# Minibinder substitutions against a Streptomyces glucanase

Target, a glucanase from Streptomyces: MPVLVAYDVPGRDCGGASQGGAPDLAAYDDWITRFARGLGGGENIVILEPDAIAQSGCLPAADRAARFASLERAARVLKAAGPRTRVYFDAGHSGWLEPDRAAALLRQAGAARAGDGIFTNVSHFHRTADETAYARAVLDALGGPPGLGAVVDTSRNGNGAPPGGAWCDPAGRALGTPPTLRTGQARIDAYLWVKLPGESDGCTAAPGTFSPEAAYALVRG

Starting binder: MRLEPFVTIIITSADDDDDDDDDKVDVVVVDTDDDDGDEYTYVLIYIKRKIYFDGEPFELRILLIF

Structure prediction before any mutation:
Amino acid sequence: MPVLVAYDVPGRDCGGASQGGAPDLAAYDDWITRFARGLGGGENIVILEPDAIAQSGCLPAADRAARFASLERAARVLKAAGPRTRVYFDAGHSGWLEPDRAAALLRQAGAARAGDGIFTNVSHFHRTADETAYARAVLDALGGPPGLGAVVDTSRNGNGAPPGGAWCDPAGRALGTPPTLRTGQARIDAYLWVKLPGESDGCTAAPGTFSPEAAYALVRG
Amino acid sequence: MRLEPFVTIIITSADDDDDDDDDKVDVVVVDTDDDDGDEYTYVLIYIKRKIYFDGEPFELRILLIF
Repeated sequence: MPVLVAYDVPGRDCGGASQGGAPDLAAYDDWITRFARGLGGGENIVILEPDAIAQSGCLPAADRAARFASLERAARVLKAAGPRTRVYFDAGHSGWLEPDRAAALLRQAGAARAGDGIFTNVSHFHRTADETAYARAVLDALGGPPGLGAVVDTSRNGNGAPPGGAWCDPAGRALGTPPTLRTGQARIDAYLWVKLPGESDGCTAAPGTFSPEAAYALVRG
Repeated sequence: MRLEPFVTIIITSADDDDDDDDDKVDVVVVDTDDDDGDEYTYVLIYIKRKIYFDGEPFELRILLIF
């Protein structure tokens, strides 16, 4: 199962450690169209723009509305080009957003209209049980359609979140549950490794830099 | 341990003037125990590649686990 992370939205990471992205939304819409031409007729999971919805508070209201309109267009383009492709939208995680707030943002971004569901815990460390409960609460607050599901990033949550809410290359993390489409949990479509284990968050090295030592530590737990 | 049926690929834009010198492959071998005390070995293969598709440069970052 290919898990494709589109990570190129303008103003990516609110100019933080993982900053970058397309120069504007017109360029982003074109980039997504080219990305979509690569999907083919097979099954895919698309993780559409980690943090882009949960961090949208850094944007002025007009820019946030324009980003959300672009994310809805992206999902429609991806699903039109890949009829067996599932597209998931950013819900942050259980320690970040209240479920009603996440649902309001997701509805504005077209997740219920154009998507297959939500992703939670991408690049974060919250325990699978906490993220499962959060994801179900967000899906309940969205109110349908009934086919909406959730995927949880389990790449680095094996020991749970670090004390004090550290997020940037915290020590003592471990791999979580391996990727599966068979979670045994209603409306939880998958556990996935979305963050690549061993890639820096931006404190021990440049963001996205792979460290064999960090990967080793995650495997060892 | 079986090969994982999943491949996660991080996809971003890349600069047109970047050359292939930024491409990378790293291999990590880890011996460890599971929760039942059984010993096993992980092999992790990290790949960073610039590709051109439809006239556009993409950066791909991939981790394979065996």

All structures and binding effects described here were predicted by computation, and none was measured.

## Trial 1: E56L

Binder E56, in the fourth strand, lay against W31 and R34 of a target helix, close to the target's negatively charged D30. The calculation favored E56L, and the variant became the working design.

Leucine kept the contacts with W31 and R34, and binder D54 also settled against R34. The likely benefit was removing a repulsion with D30 while offering a nonpolar surface to the tryptophan ring.

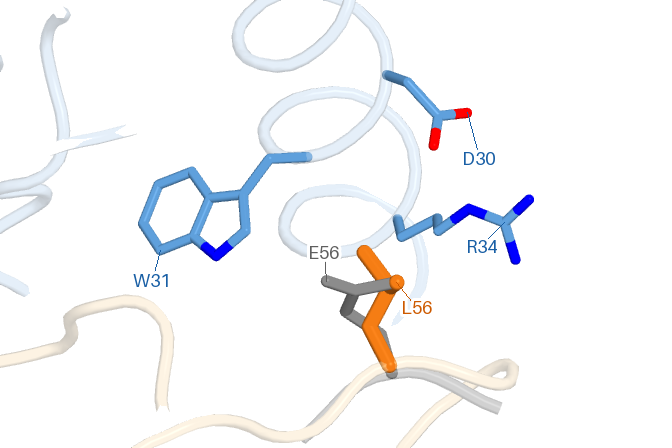
E56L beside target D30, W31 and R34, with the old side chain gray, the new one orange and target residues blue. Each close-up shows one of several predicted models, with close polar atoms joined by dashes; the description keeps to bonds found in a majority of the models.

## Trial 2: S13M + F58N

Binder S13, in the first strand, hydrogen-bonded to target D8, while F58, in the fourth, packed against target W31, R34 and F35. Together the substitutions were disfavored and were dropped.

M13 kept only the backbone hydrogen bond to D8 and reached target A22 and W31. N58 hydrogen-bonded to W31 but no longer covered the helix. Taking a ring away from this aromatic patch was a plausible cost, though S13M may have contributed.

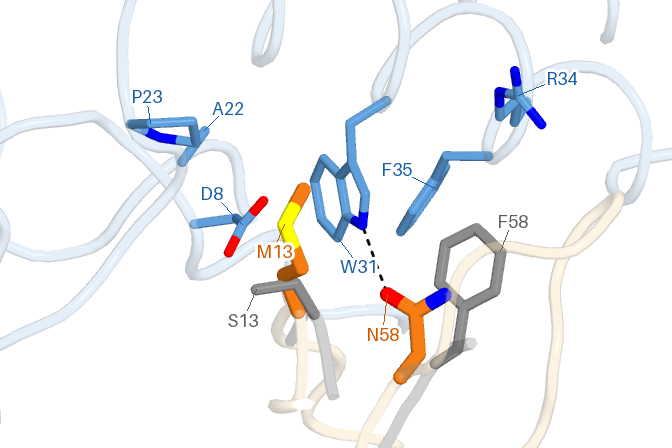
S13M + F58N with target D8, A22, P23, W31, R34 and F35.

## Trial 3: I65R

Near the binder's C terminus, I65 rested on target W193. The calculation was indifferent to I65R, so isoleucine stayed.

Arginine also lay against W193, probably because its long side chain can cover a ring much as isoleucine does. Its charge found no partner.

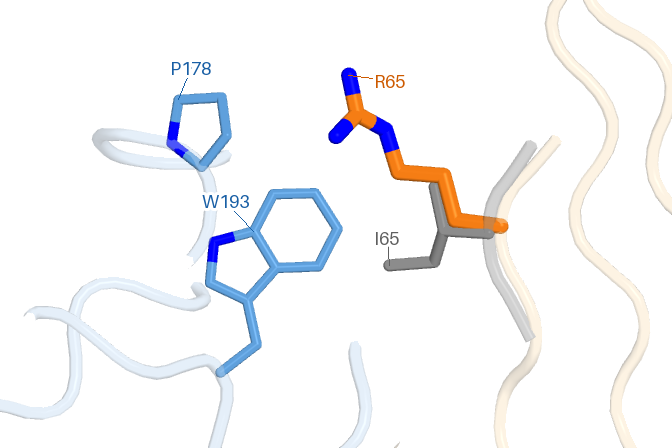
I65R near target P178 and W193.

## Trial 4: I10W

Binder I10, in the first strand, touched target V5 and L196. I10W was neither favored nor disfavored, and it was not kept.

Tryptophan retained both contacts, reached target Y7, P50, V122, V194 and K195, and hydrogen-bonded to the V194 backbone. The site evidently had room in the model, but the contacts do not explain why filling it brought no gain.

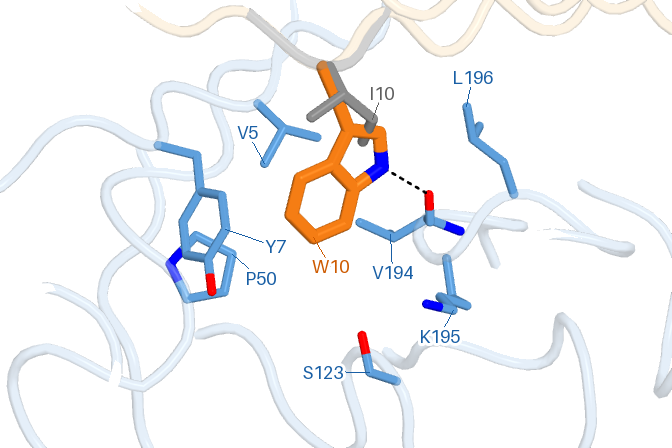
I10W among target V5, Y7, P50, S123, V194, K195 and L196.

## Trial 5: L44K + F53V

In the binder's third strand, L44 touched target V219, and F53 lay over target R37 and G38. The calculation disfavored this pair, leaving the working design as it was.

K44 shifted to target W193, and V53 contacted R34 instead of R37 and G38. Binder V30 and Y42 also lost contacts with the target's C-terminal end. Valine may have been too short to cover the surface at G38, or lysine may have disturbed a nonpolar patch; the trial could not separate these.

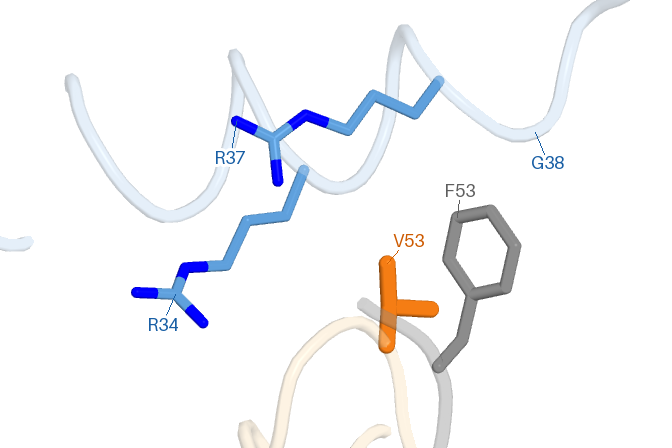
F53V beside target R34, R37 and G38.

## Trial 6: V30A + Y46W

Binder V30, in the second strand, contacted target Y216, V219 and R220. Y46, in the third, packed on target L196, E199 and F210 and hydrogen-bonded to E199. This combination was favored, and both substitutions entered the working design.

A30 still touched Y216 and V219, and binder V28 gained a contact with target A215. W46 kept the hydrogen bond to E199 and the packing on F210. A smaller residue at 30 may have let the strand sit more comfortably against the target's C-terminal helix, although neither change was tested alone.

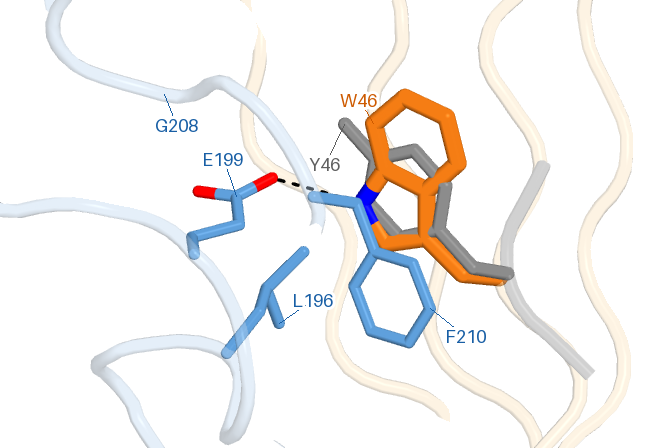
Y46W with target L196, E199, G208 and F210.

## Trial 7: V7M + Y42L

Binder V7, in the first strand, made backbone hydrogen bonds with target M1 and V3. Y42, in the third, touched target L175, W193 and V219. The calculation favored the pair, and both were carried forward.

M7 kept the bond to V3 and packed against target P2, while L42 touched only W193. Binder V29 gained a backbone hydrogen bond to target Y216, but the backbone bonds to M1 and R220 disappeared. Methionine's reach or leucine's smaller size may have improved the fit. The mixed gains and losses point to no clear cause.

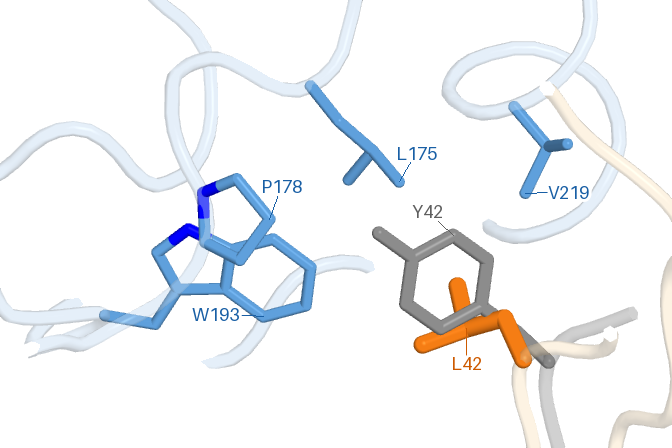
Y42L near target L175, P178, W193 and V219.

## Trial 8: E4D + W46Y

Binder E4, in the N-terminal loop, formed a salt bridge with target R182, and W46 contacted target E199 and F210. The calculation had no clear preference for the variant, which was set aside.

The shorter D4 made no lasting contact with the target. Y46 hydrogen-bonded to E199 and packed on L196, E199 and F210. The salt bridge seemed dispensable, unless tyrosine offset its loss.

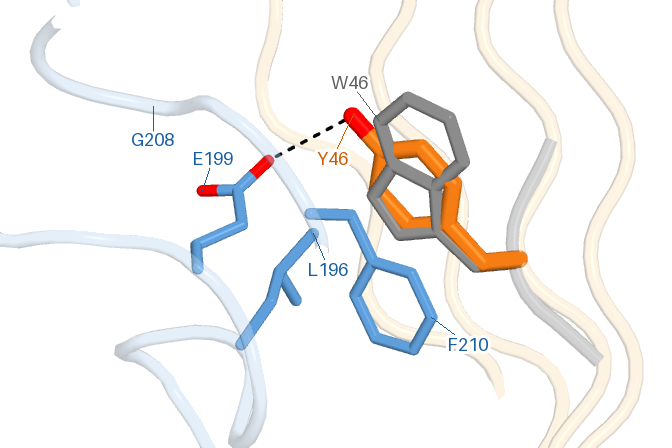
W46Y with target L196, E199, G208 and F210.

## Trial 9: D23V + W46Y

Binder D23, in an acidic loop, had no stable contact with the target, whereas W46 met target E199 and F210. The result was again neutral, and neither substitution was adopted.

V23 also stayed off the target, and Y46 made the same contacts as in trial 8. Removing a charge outside the interface apparently mattered little.

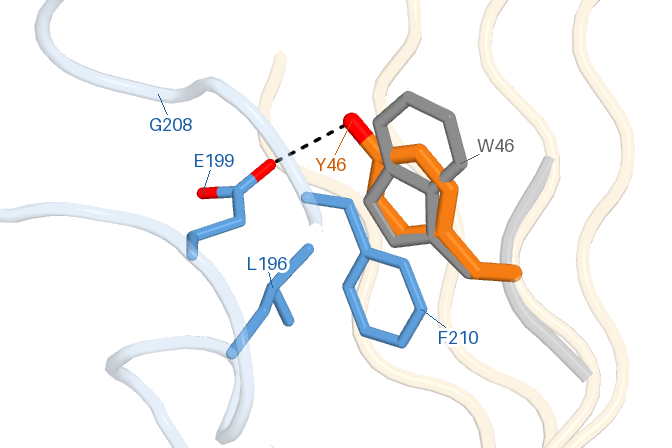
W46Y beside target L196, E199, G208 and F210.

## Trial 10: D19N + W46Y

D19, in the same binder loop, also lacked a regular target partner, and W46 lay against target E199 and F210. Neither favored nor disfavored, this pair left the working design unchanged.

N19 found no partner either. Tyrosine again supplied a ring for F210 and a hydrogen bond to E199, which probably let it stand in for tryptophan.

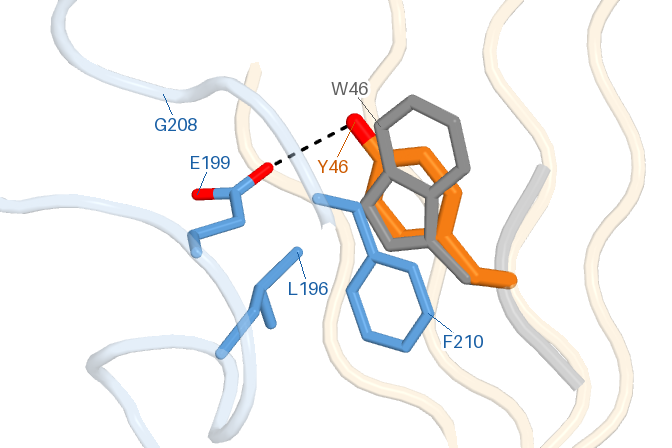
W46Y and the surrounding target residues L196, E199, G208 and F210.

## Trial 11: D31E + I65F

Binder D31, in the second strand, only grazed target V219, while I65 packed on target P179 and W193. The calculation treated the variant as about equal to the working design, and it was not retained.

E31 brushed V219 and R220, and F65 covered the same residues as isoleucine. Together with I65R, this suggested that position 65 accepts various large side chains.

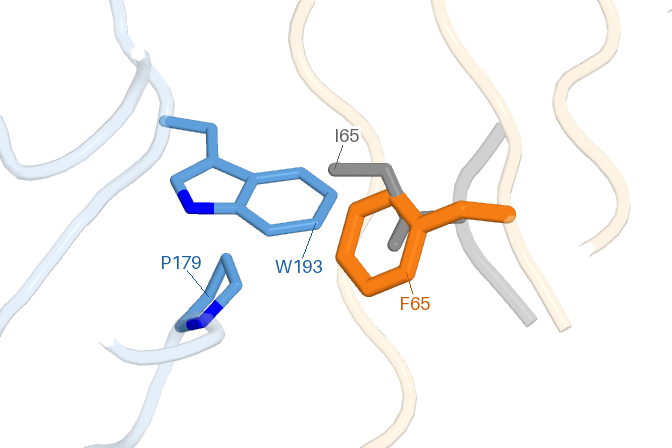
I65F against target P179 and W193.

## Trial 12: L3P

Binder L3, in the N-terminal loop, touched target P178. L3P made no appreciable difference to the calculation, and leucine remained.

Proline kept the contact with P178. The loop could probably accommodate its restricted backbone, and either nonpolar side chain served.

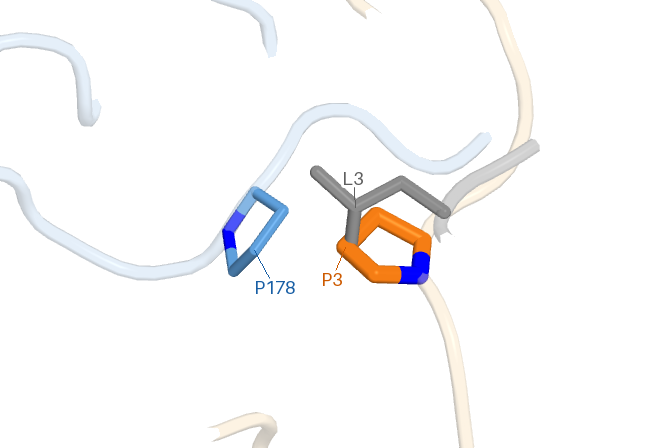
L3P next to target P178.

## Trial 13: L3P + W46Y

The binder residues replaced were L3, on target P178, and W46, on target E199 and F210. The calculation leaned neither way, so both stayed in the working design.

P3 and Y46 made the contacts seen in earlier trials. Because L3P alone was neutral, tyrosine and tryptophan appeared interchangeable at 46. That hints that V30A supplied the gain in trial 6, although the background had since changed.

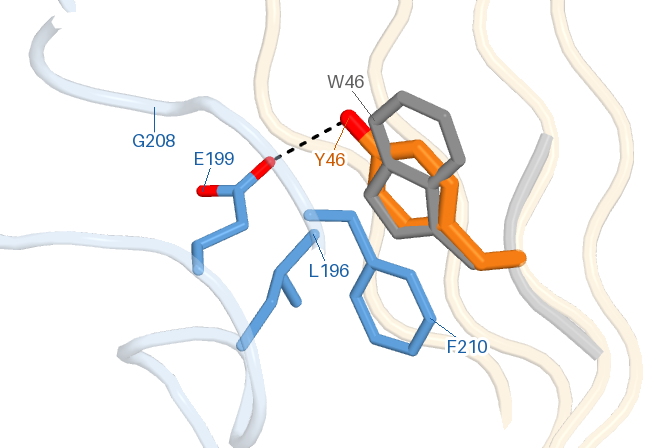
W46Y near target L196, E199, G208 and F210.

## Trial 14: M7Y + F58N

Binder M7 packed on target P2 and paired with the V3 backbone, and F58 covered target W31, R34 and F35. The pair was strongly disfavored by the calculation and was discarded.

Y7 lost the P2 packing but made backbone bonds with both M1 and V3. N58 kept only a hydrogen bond to W31. Nearby, binder F53 came off target R37 and G38, and L56 came off W31. Both variants carrying F58N were disfavored, suggesting that phenylalanine anchors this patch, but F58N was never isolated and M7Y may have deepened the loss.

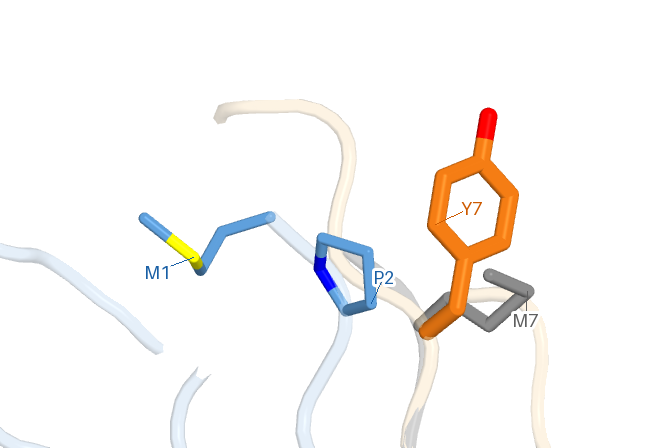
M7Y beside target M1 and P2.

## Trial 15: I10T + W46K

Binder I10 packed on target V5, Y7 and L196, while W46 hydrogen-bonded to target E199 and rested on F210. The calculation disfavored these substitutions, and neither was kept.

T10 no longer reached L196. K46 packed on L196, E199 and F210 and formed a salt bridge with E199. That ion pair probably could not make up for a smaller, more polar residue at 10, the missing ring at 46, or both.

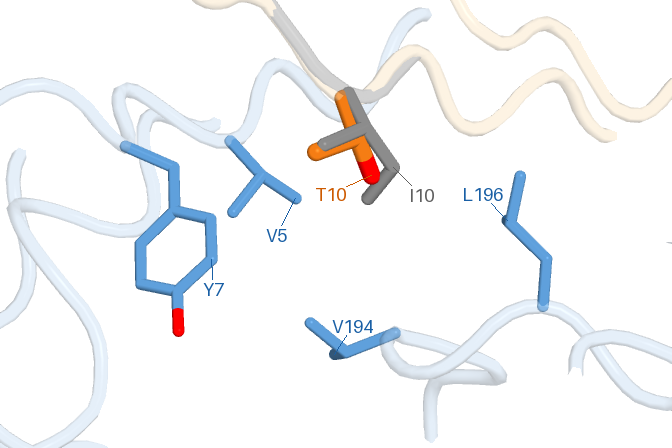
I10T with target V5, Y7, V194 and L196.

## The final design

The best design was the one from trial 7, carrying V7M + V30A + Y42L + Y46W + E56L. The calculation strongly favored it over the start and modelled its interface with confidence.

Final binder: MRLEPFMTIIITSADDDDDDDDDKVDVVVADTDDDDGDEYTLVLIWIKRKIYFDGLPFELRILLIF

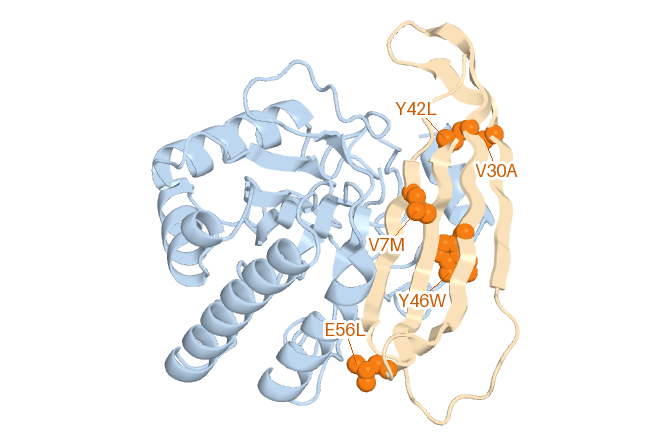
The final complex, with the target pale blue, the binder pale orange and the side chains that differ from the start as orange spheres.

## What the predictions favor for this target

The modelled interface rested on binder residues 7 to 11 pairing with the target's N-terminal strand, through backbone hydrogen bonds to V3, V5 and Y7. Binder F6, I9, I10 and I11 added nonpolar packing. The predictions favor keeping this strand, with a sizeable hydrophobic residue at 10, where tryptophan did no better than isoleucine.

Against the target helix bearing W31, R34, F35 and G38, they favor nonpolar cover from binder F53, L56 and F58. The clearest single gain came from replacing the acid at 56, near target D30, with leucine.

Toward the target's C terminus, they favor an aromatic hydrogen-bond donor at binder 46, either tryptophan or tyrosine, facing E199 and F210. Alanine at 30, leucine at 42 and methionine at 7 each arrived in a favored pair, so their individual value remains uncertain. Binder positions 3, 4, 19, 23, 31 and 65 tolerated the changes tried.

Besides an acid at 56, the changes to avoid are those that trade hydrophobic or aromatic cover for smaller or more polar side chains at 10, 44, 46, 53 and 58. These were tested only in pairs, but every such pair was disfavored, even when a new hydrogen bond or salt bridge formed.